# Side-chain recognition between a minibinder and a SnoaL-like polyketide cyclase

The target was a SnoaL-like polyketide cyclase from Pseudomonadota. All structures and binding outcomes described here were computed, and none came from an assay.

Target sequence: MTNSAQIERNRTVVAEFLDGTHSGRFEVIEDTVAETIVTHGFPGGNPDSRESYRQWFLGFQAGFTVVGFDVPAMVADEESVAVRWEFTVDHTGPFAGVPATGKRITFDGTAFYRLENGRIVETWLHIDQLSLLGQVGALPAMANAA

Starting binder, 63 residues: SREEEIKEVLRFFLLRLQYAREFFQFSSSGNSGFSPEFQRDFLENFLQTLRIMFRFLERILER

Folding the sequences together gives this model.
């Protein structure tokens, strides 16, 4: 496999993973993620298996109805892919201790993926949590006790 | 192109810096509620991804 073909394979795997996990097709995790997945920066805990990763997506998205997910930028090399993402949802259920507000919100972040043999083996997630929590009305609710 | 790839990596870096600045400005307000454990995880994640970004730049420049 040429370096260029390997880079394109890595980009495709991450794109398919992101599309599936943000359109309700969580079965893509079986094809795109290694069972020995190591994760970093996941609110609520870092998944360490395909099943716990699926459960993390379900838990995070439970209070929302997905409107759209966009990847404005993707950079890849022979080992890794980095993305800048934007997630638009309607706040239709409880999230962070706050009941549904009905608001449409957009928040963003980055994610870095390390791949081996066409599967994600390690990932680093960065969500703009202040923007997310602020828009759902959890700030200063998250800081109430202070 | 190489130049566009470098620009995107730098944009990732600048976004991460902006995100960190906003986070620590809120955390320093004294009533944020963010635990020391949460702040440490944020810093560790930032440092790990900084290493990845430098590797991206190194490999782009070698191409």
């Amino acid at each position: 496999m040429t370096n260029s073909a390997q880079i394109e394979r890595n980009r495709t795997v991450v794109a398919e993973f992101l599309d599936g996990t943000h359109s309700g097709r969580f079965e893509v995790i079986e094809d795109t993620v290694a069972e020995t997945i190591v994760t970093h920066g996941f609110p609520g805990g870092n998944p360490d298996s395909r099943e716990s990763y699926r459960q993390w997506f379900l838990g995070f998205q439970a209070g929302f109805t997905v409107v759209g997910f966009d990847v404005p930028a993707m950079v890849a090399d022979e080992e890794s892919v980095a993305v800048r993402w934007e997630f638009t949802v309607d706040h239709t259920g409880p999230f962070a201790g706050v009941p549904a507000t009905g608001k449409r919100i957009t928040f963003d972040g980055t994610a870095f993926y390390r791949l081996e043999n066409g599967r994600i083996v390690e990932t680093w997630l960065h969500i703009d949590q202040l923007s997310l929590l602020g828009q759902v009305g959890a700030l200063p609710a998250m800081a109430n006790a202070a | 192109s190489r130049e566009e790839e470098i620009k995107e990596v730098l944009r990732f870096f600048l976004l991460r810096l902006q995100y960190a600045r906003e986070f620590f400005q809120f955390s320093s307000s004294g009533n944020s509620g963010f635990s020391p454990e949460f702040q440490r995880d944020f810093l560790e994640n930032f440092l790990q991804t900084l290493r990845i970004m430098f590797r991206f730049l190194e490999r782009i420049l070698e191409r």

The binder laid two helices, joined by a loop, against a site formed largely by the target's strands. On helix 1, F12 covered target V75 and A82 through R84, R16 hydrogen-bonded to target H126, and F26 reached target L130 and L139. On helix 2, T49 and I52 rested against target F112 and W124, while R55 and R59 formed salt bridges with target D77 and E79.

Each trial was made on the best design so far, called the working design, and compared with it.

## Trial 1: Q18R

Q18R was predicted to bind more tightly than the starting design and was kept. The glutamine on helix 1 had made no lasting contact. Arginine formed salt bridges with target D108 and D128, suggesting that this acidic patch rewarded a long, positive side chain.

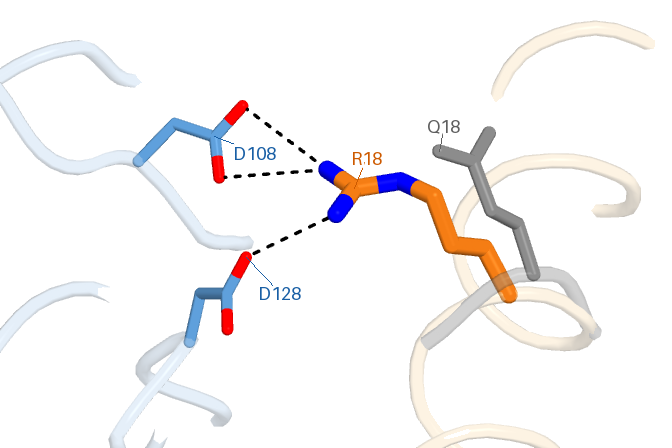
Q18R beside target D108 and D128, with the old side chain gray, the new one orange and target residues blue. In every panel, a dashed line is a polar contact in that particular model; a bond that most other predictions lack is treated as absent in the text.

## Trial 2: R16K

The R16K variant seemed, in the model, to bind more strongly, and it became the working design. Lysine preserved the hydrogen bond to target H126 but gave up arginine's packing against T110, F112 and H126. Binder F12 gained contact with target F112, while binder N45 lost its hydrogen bond to H126. Perhaps a slimmer side chain fitted better here.

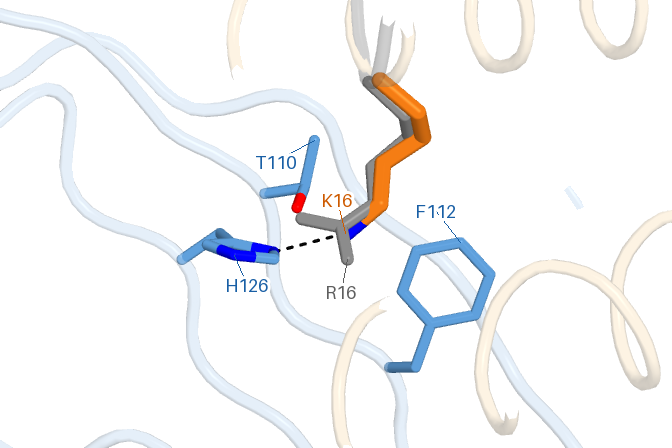
R16K with target T110, F112 and H126.

## Trial 3: E22R, N31S, F42Y and I52V

For E22R, N31S, F42Y and I52V together, the prediction was much worse, and the set was discarded. R22 turned a like-charge approach to target D128 into a salt bridge. However, S31 lost a hydrogen bond to the backbone of target M142, Y42 only grazed target H126, and V52 no longer reached target W124. These losses may have outweighed the new charge pair, though no edit could be blamed individually.

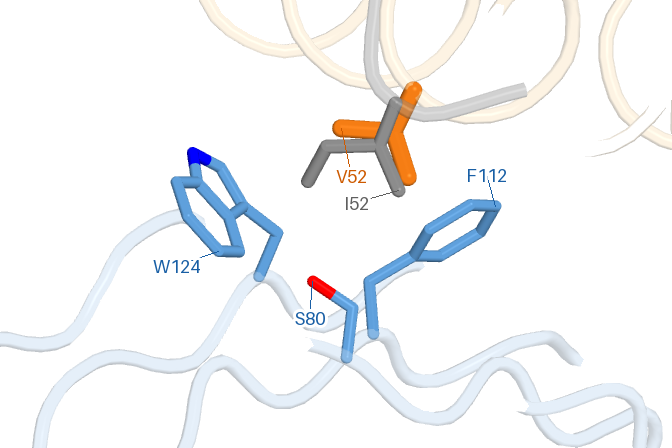
I52V with target S80, F112 and W124.

## Trial 4: F56L

F56L had no expected effect on affinity and was not kept. On helix 2, leucine still touched target V75, A76 and D77 but withdrew from S80 through A82. The ring's extra reach appeared dispensable.

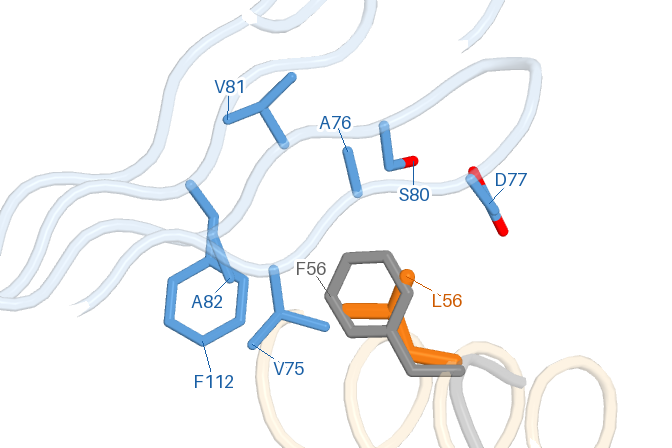
F56L with target V75 through D77, S80 through A82, and F112.

## Trial 5: Y19E

Y19E was predicted to bind far more loosely and was rejected. The tyrosine on helix 1 had hydrogen-bonded to target D108 and the G109 backbone, and lain against H126 and D128. The variant could not be placed reliably, so its contacts were unknown. A carboxylate near two target aspartates would plausibly be repelled.

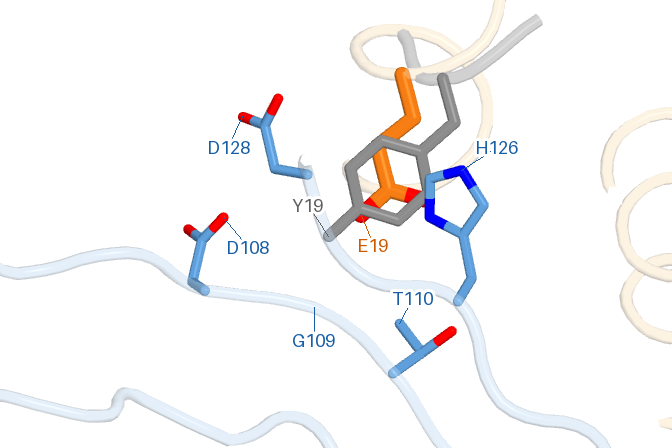
Y19E with target D108, G109, T110, H126 and D128.

## Trial 6: K16V, F34Y and F56L

With K16V, F34Y and F56L, modelled binding appeared much stronger, and all three were carried forward. V16 traded a hydrogen bond to target H126 for nonpolar contact with F112 and H126, and binder T49 gained a hydrogen bond to that histidine. Y34, in the loop, only brushed target Q129, while L56 retained contact with target D77.

Because F56L alone had been neutral, the gain probably involved the other edits. Valine against aromatic rings was an attractive explanation, but it was never isolated.

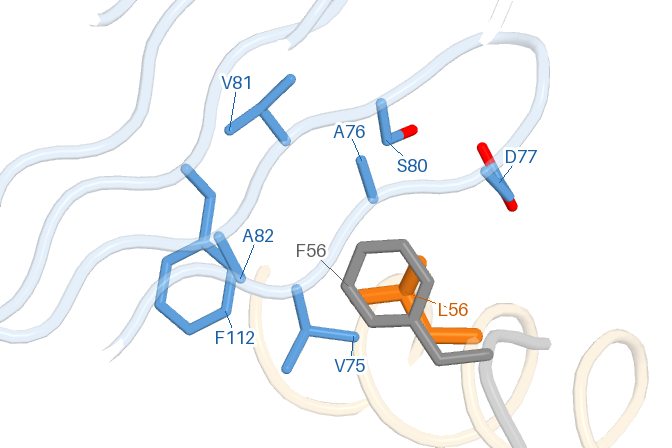
F56L with target V75 through D77, S80 through A82, and F112.

## Trial 7: N45M

The computed verdict on N45M was much worse, so asparagine stayed. From helix 2, it had hydrogen-bonded to target H126 and the backbone of L125. Methionine still lay against target H40, G41 and W124 but made neither bond, and binder D41 lost its hydrogen bonds to target G41 and N46. Nonpolar contact was apparently a poor substitute for this polar network.

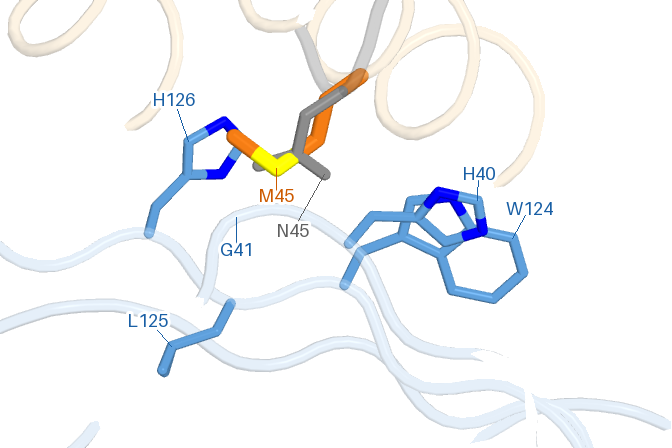
N45M with target H40, G41 and W124 through H126.

## Trial 8: F26L

No change in affinity was expected from F26L, and it was set aside. Like phenylalanine, leucine met target L130 and L139 from helix 1. This nonpolar patch seemed not to require an aromatic partner.

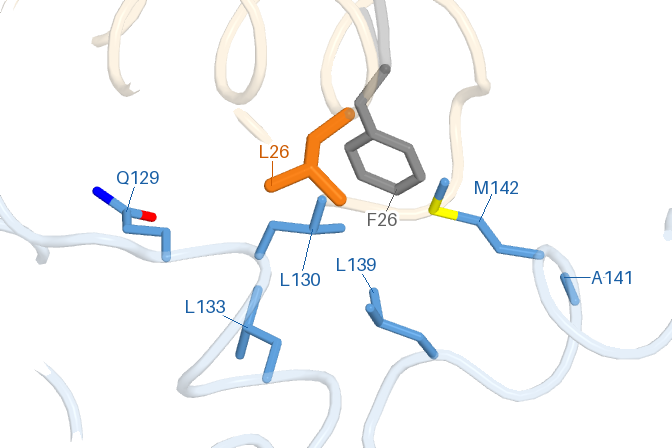
F26L with target Q129, L130, L133, L139 and M142.

## Trial 9: L15H, R18I and I60L

L15H, R18I and I60L together were predicted to loosen binding and were dropped. H15 kept contact with target R84 but lost T110, I18 gave up the salt bridge to target D128, and position 60 remained marginal to target V75. Given trial 1, losing the arginine was a likely contributor.

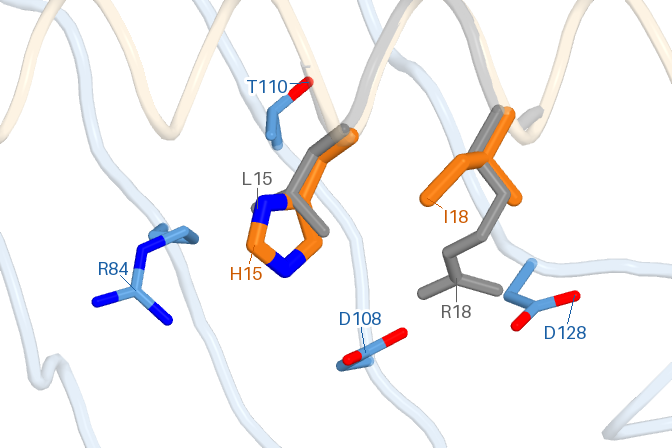
L15H and R18I with target R84, D108, T110 and D128.

## Trial 10: R63V

The R63V variant seemed to bind less strongly in the model and was not adopted. The binder's terminal arginine had hydrogen-bonded to the backbone of target A76, whereas valine found no stable partner. That bond may have helped secure the end of the binder.

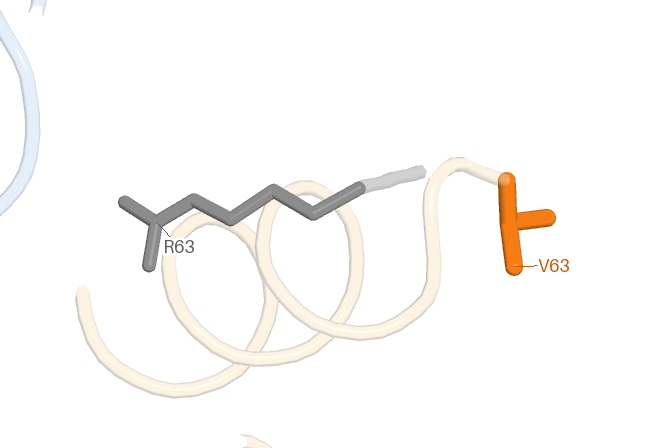
R63V, with the old binder laid onto the new pose and no target residue close enough to be drawn.

## Trial 11: Y19N

For Y19N, the prediction was no real difference, and tyrosine stayed. Asparagine lost the hydrogen bond to target D108 and only skimmed H126 through D128, while binder R18 regained a salt bridge to D108. Since the ring could be spared here, the outcome of Y19E, on an earlier working design, probably reflected its negative charge.

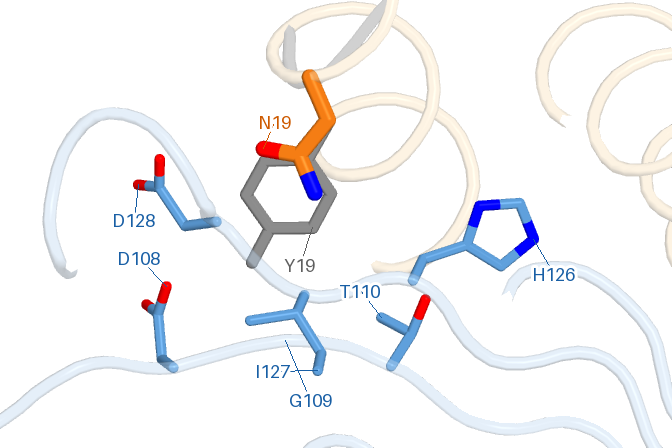
Y19N with target D108 through T110 and H126 through D128.

## Trial 12: F26H, R55Y and R59E

The expected effect of F26H, R55Y and R59E on affinity was strongly detrimental, and none was kept. H26 lost contact with target L139, Y55 lost the salt bridges to target D77 and E79, and E59 brought negative charge close to target D77 and E78. Poor charge matching with this acidic stretch was a likely cause, though the histidine may have contributed.

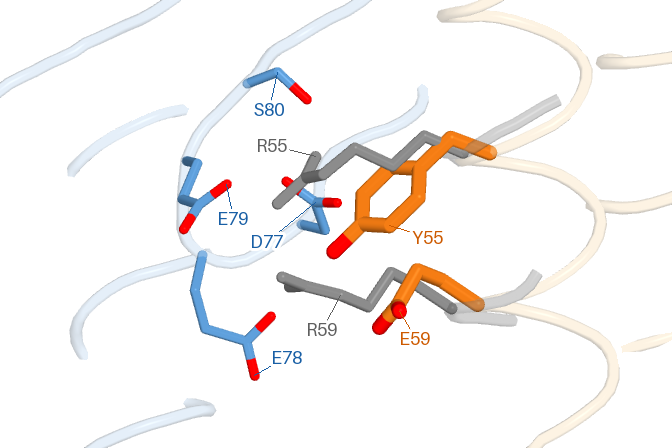
R59E and R55Y with target D77, E78, E79 and S80.

## Trial 13: E8D, L15I and N45M

E8D, L15I and N45M were predicted to give a looser binder and were rejected. D8 added contact with target A73, and I15 still met target R84 and T110. M45 again lacked asparagine's hydrogen bonds, and binder D41 again lost its own. Trial 7 made methionine the main suspect.

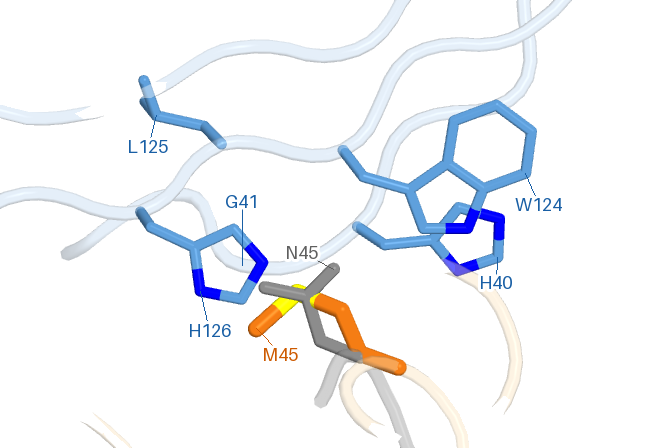
N45M with target H40, G41 and W124 through H126.

## Trial 14: E8D, F26L, S32L and M53I

With E8D, F26L, S32L and M53I, modelled binding appeared stronger, and this became the working design. D8 touched target A73 as well as V75, L26 added target Q129, and I53 stayed against target F112. In the loop, L32 reached target L139, where serine had made no lasting contact. Broader nonpolar coverage may have helped, but only F26L had been tested alone, with a neutral result.

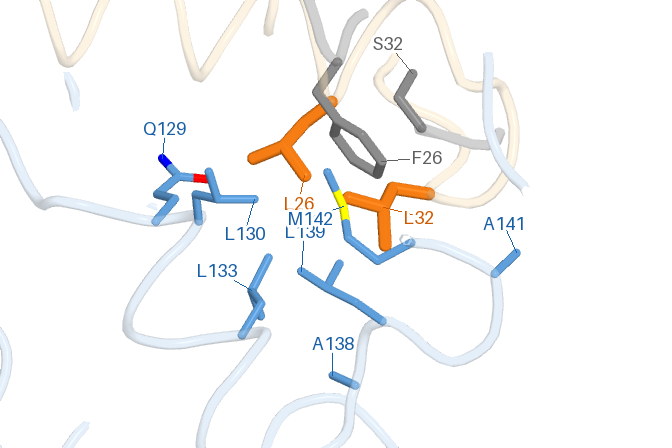
F26L and S32L with target Q129, L130, L133, L139 and M142.

## Trial 15: R59K

The computed verdict on R59K was no appreciable change, and arginine remained. Lysine on helix 2 still lay against target D77 but lacked the salt bridges to D77 and E79. Those pairings seemed inessential, at least with the positive charge preserved.

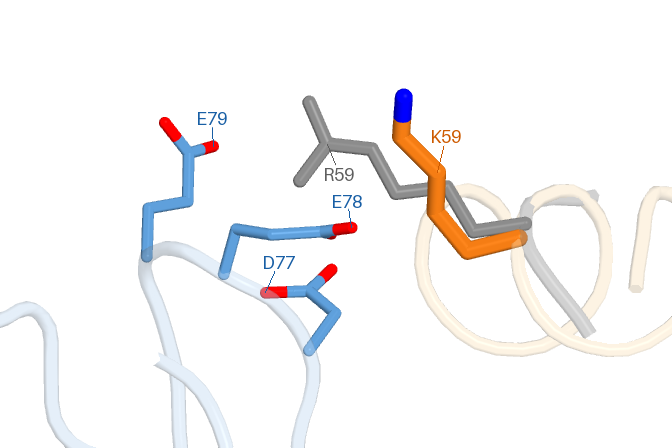
R59K with target D77, E78 and E79.

## Trial 16: F12H, D41P, T49R and R55H

F12H, D41P, T49R and R55H were expected to be strongly detrimental to affinity and were discarded. No trustworthy binding pose emerged. The edits replaced F12's broad contact with the target's strands, D41's bonds to target G41 and N46, T49's fit against target F112 and H126, and R55's salt bridges. Proline could also have disturbed helix 2. These effects could not be separated.

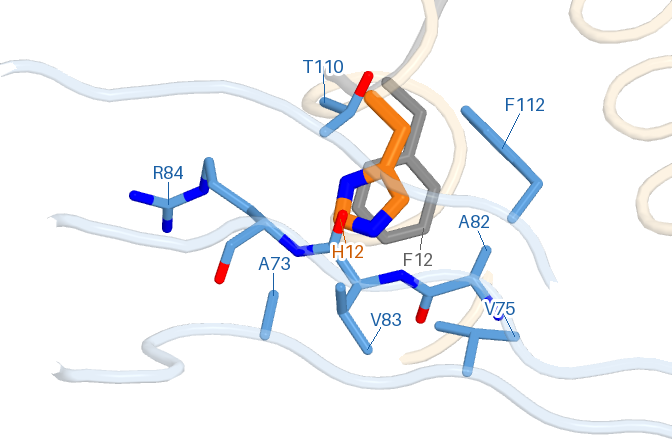
F12H, with the variant laid onto the earlier design's pose, beside target A73, V75, A82, R84 and F112.

## Trial 17: I52L

I52L was predicted to bind about as tightly as the working design and was not kept. Leucine met target F112 and W124 just as isoleucine had, suggesting that either shape could cover these rings.

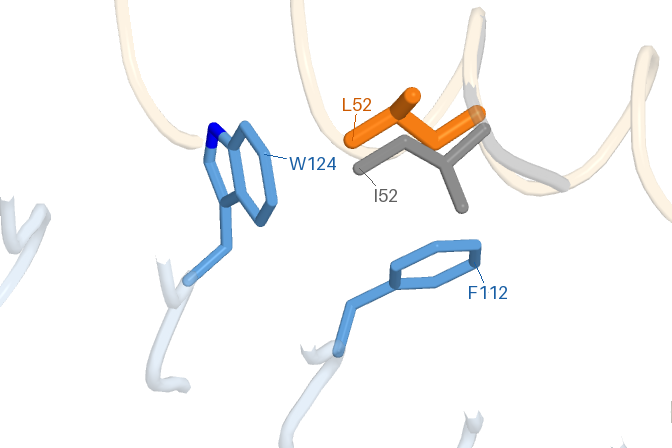
I52L with target F112 and W124.

## The final design

The best design came from trial 14. It carried E8D, R16V, Q18R, F26L, S32L, F34Y, M53I and F56L, and was predicted to bind far better than the start, with a confidently modelled interface.

Final sequence: SREEEIKDVLRFFLLVLRYAREFFQLSSSGNLGYSPEFQRDFLENFLQTLRIIFRLLERILER

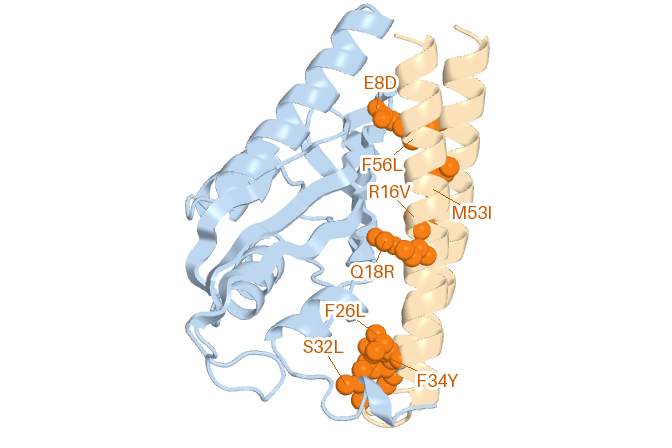
The whole final complex, with the target pale blue, the binder pale orange and side chains that differ from the start as orange spheres.

## What the target wants from a binder

The predictions favored a largely nonpolar center, with binder F12, L15, V16, I52 and I53 covering the target's strands from V75 and A82 across to F112 and W124. Binder L26 and L32 extended this coverage to target L139. Leucine served as well as phenylalanine at 26 and 56, and as well as isoleucine at 52. Support for the particular choices F12, V16 and L32 came only from combined edits.

Around that center, the predictions favored specific polar partners: binder N45 for the backbone of target L125, R63 for the backbone of target A76, and R18 for target D108 and D128. They also favored keeping positive charge at binder 55 and 59, facing target D77 through E79, with lysine acceptable at 59.

The clearest changes to avoid were glutamate at binder 19, methionine at 45 and valine at 63. Reversing the charge at 59 and shortening 52 to valine were also suspect, although neither was tested alone.